Side-chain replacements in a nanobody directed at a Pseudomonas TssQ lipoprotein

The target, a TssQ family T6SS-associated lipoprotein from Pseudomonas: MKTLHFLSTSLLIGLVALASGCGSHPDAPPAPPANDTQAHAESTFGEGLRLYEAGHYYLAEEQFLSPSLWAGDTQVQLKALKYLAFSYCVTERPIQCRFSFDRALQIDPTFHLGTAEASHPLWGPVFVSAARR

The starting binder, a 119-residue nanobody: QVQLVESGGGLVQAGGSLRLSCAASGIISGIINMGWYRQAPGKERELVAGIMISDGSTYYADSVKGRFTISRDNAKNTVYLQMNSLKPEDTAVYYCAALSWGRGFKMYWGQGTQVTVSS

Backbone model:
């Protein structure tokens, strides 16, 4: 009873796959794409995050600063600004780290770090200072 | 602090070409990337093409790839959009934009230039 009616879902998924191309995720509600700009922004963020997690901070920075990312919505921009700040702080660029947090707070005054992130010795104090202004 | 001035828009027949220019002035040493956006009536603004200042790497929207070319003249602080094989769907106001360093990062916008492609 948990996997009901693959008949209708399979037909709809087939139509979406033909119209949208292969590799669509059928388990999420399909949101109509506004345009390919947001999809490219999300893809650019994904590549930047992969590079960041691999410790390639300068390469990650290039992705997070790219035109395709900055054409995206505020959510992808906020995510990029967080990892830009992290990348700057761990590469001895505390001024750019602070500017990235300042911009995130300008876009969204409720922007915050997760508890584990906030305790980091390099970027945690910088975020606390940015948020108090 | 950054001023962007577009030129080169106009009316052109389908299959024709146009070249847009965007001259940057003011405090330009902090520019990170530049790009061209477009907005057709009733649609959201979309990125058409972009260029990273650091290494010259480029981005193109899928709808313009192979037809449009973005380039930069570093000596004149000018970005160009060469638009070939124009289609009526390319009809829009085209805006130059620049991302620049400042407190937090800031996007600067030009005034826009109209491109109209007739069939």
């Amino acid at each position: 009873m948990k996997t009901l009616h693959f008949l209708s879902t399979s037909l709809l998924i087939g139509l979406v796959a033909l119209a949208s191309g292969c590799g669509s995720h059928p388990d999420a509600p399909p949101a109509p794409p506004a345009n390919d700009t947001q999809a490219h922004a999300e893809s650019t963020f994904g590549e930047g995050l992969r590079l960041y997690e691999a410790g390639h901070y300068y390469l990650a920075e290039e992705q997070f600063l790219s035109p395709s990312l900055w054409a995206g919505d505020t959510q992808v921009q906020l995510k990029a600004l967080k990892y830009l700040a992290f990348s700057y702080c761990v590469t001895e660029r505390p001024i750019q780290c602070r500017f990235s947090f300042d911009r995130a707070l300008q876009i969204d005054p409720t922007f915050h770090l997760g508890t584990a992130e906030a305790s980091h010795p390099l970027w945690g104090p910088v975020f606390v200072s940015a948020a108090r202004r | 602090q950054v001023q962007l001035v577009e030129s080169g828009g106009g009316l052109v027949q389908a299959g024709g070409s146009l070249r847009l220019s965007c001259a940057a002035s003011g405090i330009i040493s902090g520019i990170i990337n530049m790009g061209w956006y477009r907005q057709a009536p009733g649609k959201e603004r979309e990125l058409v093409a972009g260029i990273m200042i650091s290494d010259g790497s480029t981005y193109y929207a899928d709808s313009v790839k192979g037809r449009f070319t973005i380039s930069r003249d570093n000596a004149k602080n000018t970005v160009y959009l060469q638009m070939n094989s124009l289609k009526p769907e390319d009809t829009a106001v085209y805006y130059c934009a620049a991302l620049s360093w400042g407190r937090g990062f800031k996007m600067y916008w030009g005034q826009g230039t109209q491109v109209t492609v007739s069939s």

The site is largely helical, with target Glu62, Leu65, Pro67 and Trp70 in one stretch and Tyr88, Gln96 and Arg103 farther along. The binder meets it with all three CDR loops and part of its framework. Numbering is sequential along each chain rather than by an antibody scheme.

All structures and outcomes here are computed, not measured. Each step modifies the running best, and its replacements are carried forward only if they improve on it.

Step 1. What is modeled here is p.Phe105Trp, and it appears to impair binding severely. In CDR3, binder Phe105 nestles among target Leu65, Trp70, Leu81, Leu84, Ser100 and Arg103, and hydrogen-bonds to that arginine through its backbone. With tryptophan, no reliable complex emerges. The larger indole probably overfills this mostly nonpolar pocket.

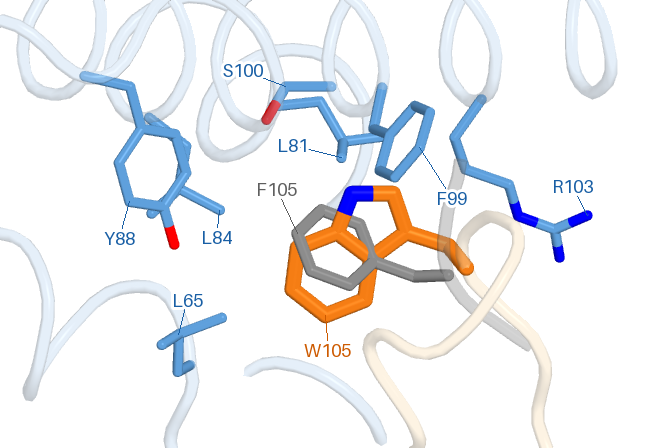
Binder p.Phe105Trp laid onto the earlier pose near target Leu65, Leu81, Leu84 and Arg103, with the old side chain gray, the new one orange and target residues blue. The close-ups each come from a single predicted structure, whose polar contacts are dashed; the discussion ignores those that don't recur across predictions.

Step 2. Introducing p.Leu99Trp into CDR3 sharply lowers predicted affinity. Binder Leu99 rests against target Trp70, whereas the variant has no dependable placement. Both side chains are hydrophobic, so size or shape is the likelier problem.

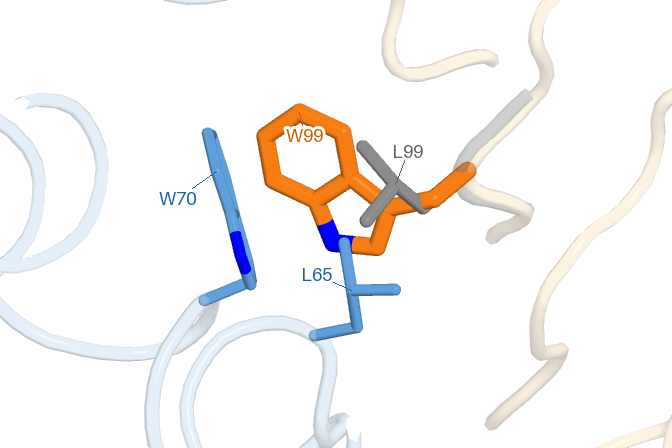
Binder p.Leu99Trp laid onto the earlier pose beside target Leu65 and Trp70.

Step 3. In terms of predicted binding, p.Asp55Tyr makes the binder superior to the running best. In CDR2, Asp55 holds a negative charge close to target Glu62. Tyrosine lies against that glutamate instead, and binder Ser57 gains a hydrogen bond to it, although binder Phe105 loses touch with target Leu84. Relief of charge repulsion plausibly explains the gain. The replacement is kept.

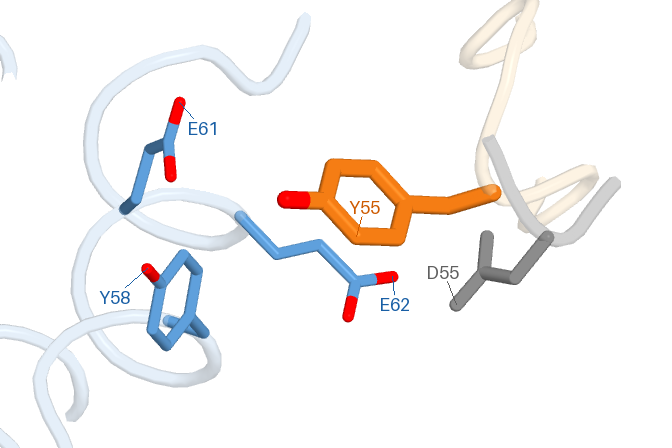
Binder p.Asp55Tyr with target Tyr58, Glu61 and Glu62.

Step 4. For p.Met52Phe with p.Lys106Met, the computed consequence for complex formation is a large loss. Binder Met52, in CDR2, lies across target Leu65, Ser66 and Pro67. Phenylalanine touches Glu62 and Leu65 instead, and the binder docks differently. Position 106, in CDR3, makes no lasting contact before or after. A rigid ring may fit less well than flexible methionine, but the two effects cannot be separated.

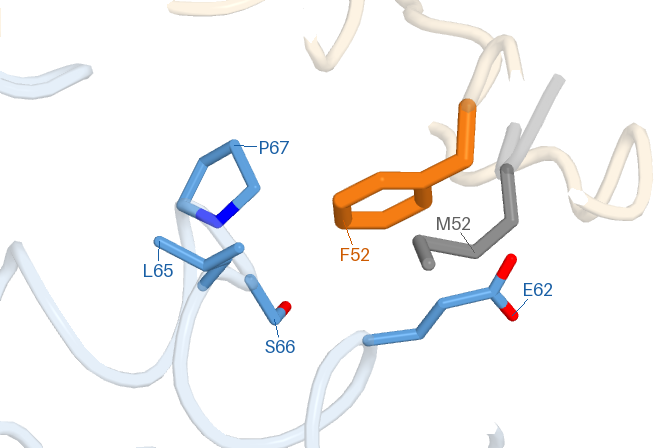
Binder p.Met52Phe with target Glu62, Leu65, Ser66 and Pro67.

Step 5. The replacement modeled next is p.Met52Pro, which appears to weaken binding greatly. Proline keeps none of methionine's contacts with target Leu65, Ser66 and Pro67, and the hydrogen bond from binder Ser57 to target Glu62 disappears. Proline is short and constrains the backbone, so it may both vacate the patch and distort CDR2.

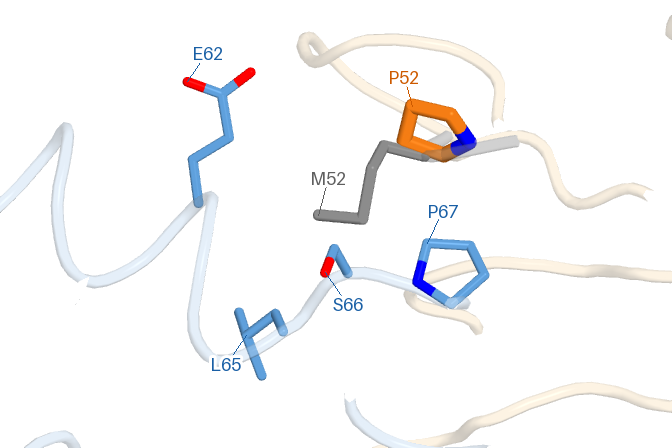
Binder p.Met52Pro with target Glu62, Leu65, Ser66 and Pro67.

Step 6. Introducing p.Tyr55Ser and p.Lys106Tyr raises predicted affinity. Binder Ser55 hydrogen-bonds to target Glu62, where tyrosine simply packed. Binder Tyr106 lies against target Arg103, with which lysine had no stable contact. A hydroxyl suits a carboxylate, and an aromatic ring suits arginine better than another positive charge does, so either replacement could contribute. Both are kept.

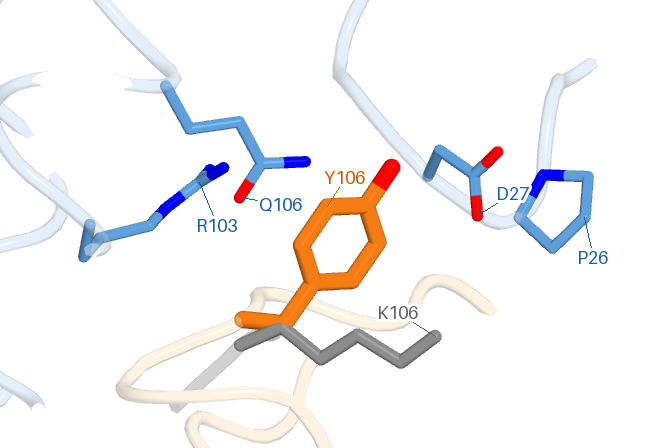
Binder p.Lys106Tyr with target Pro26, Asp27, Arg103 and Gln106.

Step 7. As regards binding, p.Ile32Thr is predicted to leave the binder far inferior to the running best. Ile32, in CDR1, presses against target Leu65, and with threonine the complex cannot be placed with confidence. Threonine is also branched but is smaller and more polar, suggesting that this contact needs hydrophobic bulk.

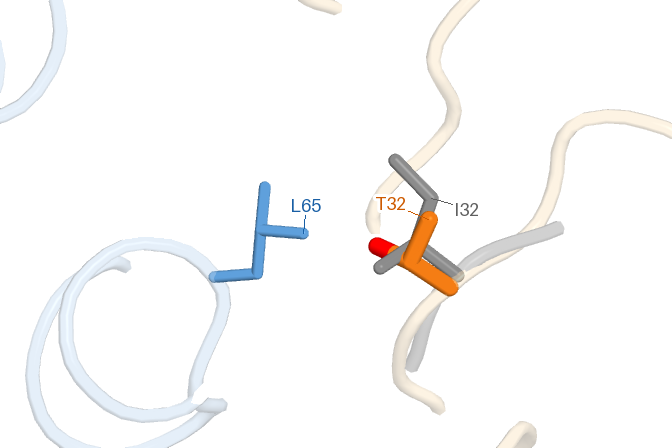
Binder p.Ile32Thr laid onto the earlier pose beside target Leu65.

Step 8. For p.Asn33Gln with p.Leu99Asp, the modeled consequence is a large loss of binding. Binder Asn33, in CDR1, hydrogen-bonds to the backbone of target Leu65 and touches Pro67, while binder Leu99 meets target Trp70. The variant yields no convincing arrangement. The longer glutamine may misplace the amide, or aspartate may bury a charge against the indole.

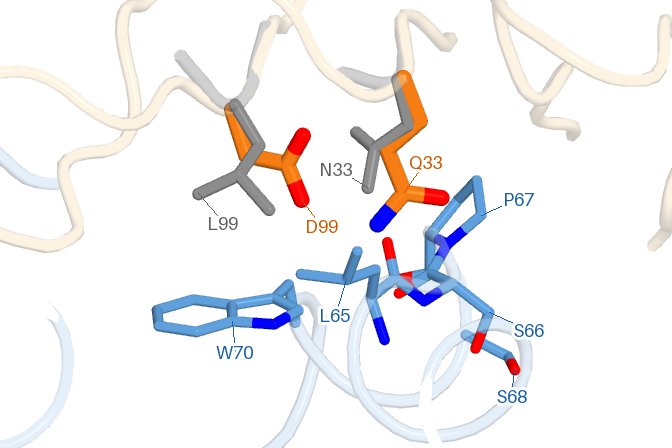
Binder p.Asn33Gln and p.Leu99Asp laid onto the earlier pose near target Leu65, Pro67 and Trp70.

Step 9. What is modeled in this case is p.Tyr106Lys with p.Met107Asp, and the CDR3 pair appears to impair binding. Lysine only grazes target Arg103, against which tyrosine packed. Binder Asp107 forms a salt bridge with that arginine but gives up methionine's contact with target Trp70. The binder shifts: its Asp62 gains a hydrogen bond to target His40, while its Glu44 and Arg45 lose contacts with the target loop at Pro32 and Ala34. The new polar contacts apparently fail to repay these losses.

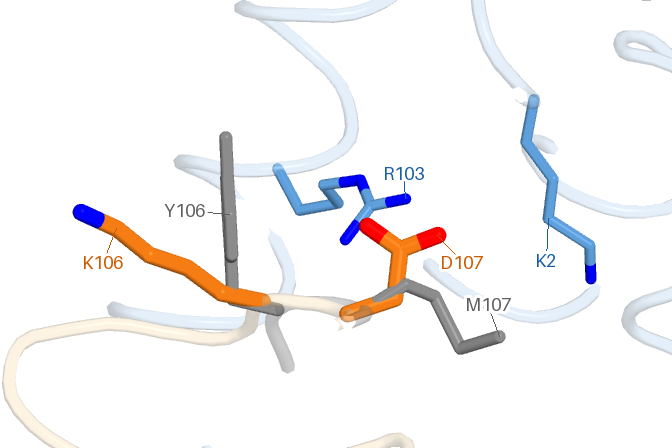
Binder p.Tyr106Lys and p.Met107Asp with target Lys2 and Arg103, the old binder laid onto the new pose.

Step 10. Introducing p.Phe105Leu increases predicted affinity. Leucine retains the contacts with target Leu65 and Trp70 and the backbone hydrogen bond to target Arg103, but gives up phenylalanine's packing with Leu81, Leu84, Tyr88, Ser100 and Arg103. Meanwhile, binder Leu99 reaches target Leu65, binder Arg103 meets target Phe99, and binder Tyr106 hydrogen-bonds to target Gln106. Taken with step 1, this suggests that a smaller side chain lets CDR3 settle better as a whole. The replacement is kept.

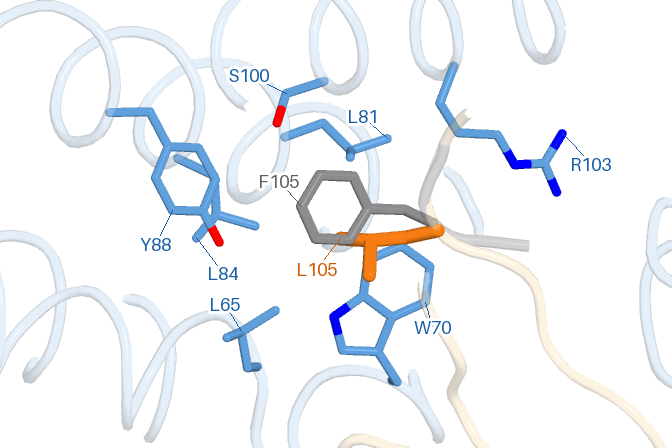
Binder p.Phe105Leu with target Leu65, Trp70, Leu81, Leu84, Tyr88, Ser100 and Arg103.

Step 11. In terms of expected binding, p.Trp101Asp with p.Gly102Leu makes the binder inferior to the running best. In CDR3, Trp101 spans target Tyr88, Gln96 and Phe99, which aspartate hardly reaches. Binder Leu102, like glycine, only brushes target Phe99. Binder Arg45 and Leu47 lose backbone hydrogen bonds, and binder Asp62 bonds to target His40 but approaches the like-charged Asp36. Lost aromatic packing is a plausible cause, though removing glycine may also strain the loop.

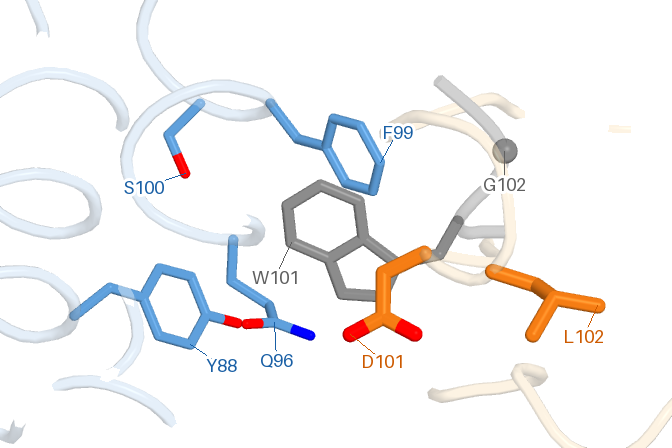
Binder p.Trp101Asp and p.Gly102Leu with target Tyr88, Gln96, Phe99 and Ser100.

Step 12. For p.Ile51Glu, the computed consequence for complex formation is no appreciable difference. Either residue at this CDR2 position merely skims target Pro67, which may explain the tolerance. Binder Glu46 comes near the like-charged target Asp36 without evident cost. Ile51 stays.

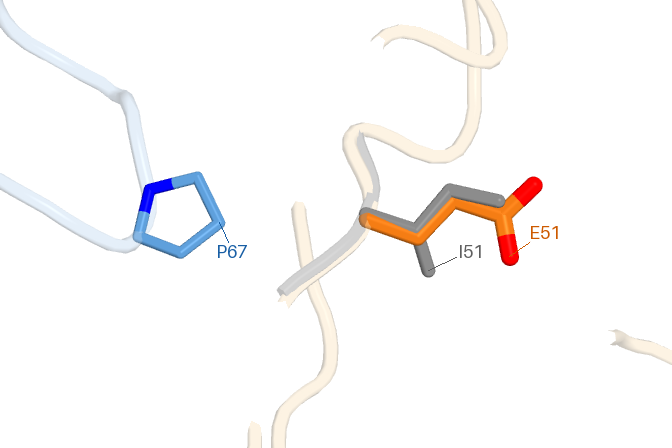
Binder p.Ile51Glu beside target Pro67.

Step 13. Modeled here is p.Tyr108Thr, which appears to leave binding about the same. Tyr108, at the end of CDR3, has only a marginal contact with target Pro26, and threonine has no persistent one. Binder Arg103 loses target Phe99, and binder Leu105 loses target Leu65 and its hydrogen bond to target Arg103. The contacts do not explain why these losses cost so little. Tyr108 stays.

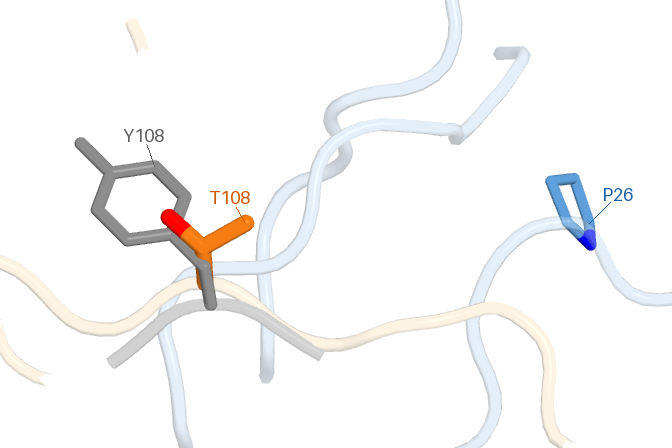
Binder p.Tyr108Thr beside target Pro26.

Step 14. Introducing p.Ile32Ala and p.Leu99Asp greatly lowers predicted affinity. Both original side chains cover target Leu65, and Leu99 also meets target Trp70. The variant finds no reliable binding position. Stripping hydrophobic cover while adding a charge probably spoils this patch, though neither replacement can be singled out.

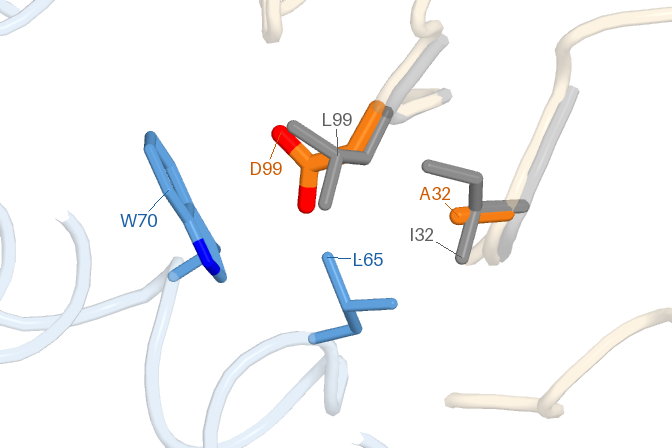
Binder p.Ile32Ala and p.Leu99Asp laid onto the earlier pose beside target Leu65 and Trp70.

Step 15. With p.Gly50Leu and p.Leu99Phe, the binder is predicted to bind far less well than the running best. Gly50, in CDR2, lies just within reach of target Pro67, and Leu99 sits against target Leu65 and Trp70. No trustworthy complex results. Both replacements add volume, so crowding at either position could be responsible.

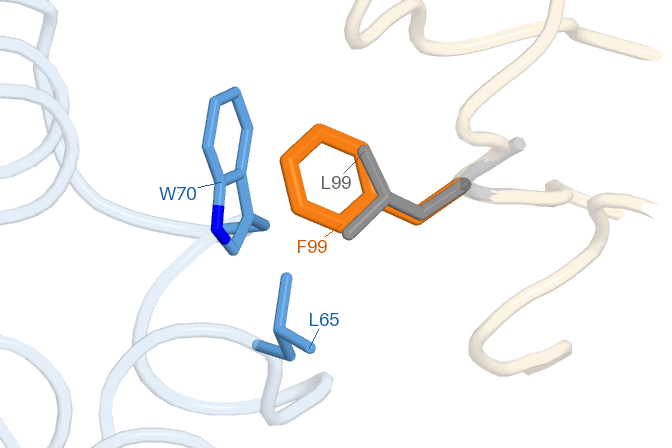
Binder p.Leu99Phe laid onto the earlier pose beside target Leu65 and Trp70.

The best design overall comes from step 10 and differs from the start by p.Asp55Ser, p.Phe105Leu and p.Lys106Tyr. It is predicted to bind far better than the starting nanobody, through a confidently modeled interface.

Its sequence: QVQLVESGGGLVQAGGSLRLSCAASGIISGIINMGWYRQAPGKERELVAGIMISSGSTYYADSVKGRFTISRDNAKNTVYLQMNSLKPEDTAVYYCAALSWGRGLYMYWGQGTQVTVSS

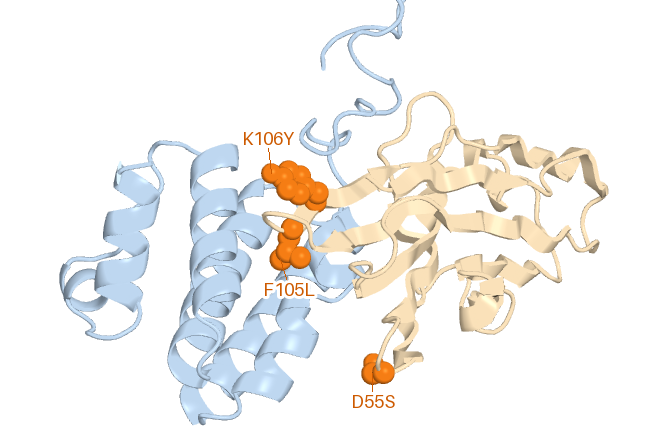
The final complex, with the target pale blue, the binder pale orange and side chains that differ from the start as orange spheres.

The predictions favor closely fitted, medium-sized hydrophobic side chains around target Leu65, Pro67 and Trp70, supplied by binder Ile32, Met52, Leu99 and Leu105. Beside target Glu62 they favor uncharged residues, with binder Ser55 and Ser57 donating hydrogen bonds. Aromatic rings appear to suit binder position 101, against target Tyr88 and Phe99, and position 106, against target Arg103, although the evidence comes from paired replacements. Binder Asn33, Met107 and the framework contacts of Glu44, Arg45 and Leu47 complete much of the interface, while positions 51 and 108 each tolerate the replacement tried.

The predictions disfavor tryptophan at binder position 99 or 105, threonine at 32, proline at 52 and a negative charge at 55. Every variant that swaps a hydrophobic contact residue for aspartate also fares worse, even one that gains a salt bridge.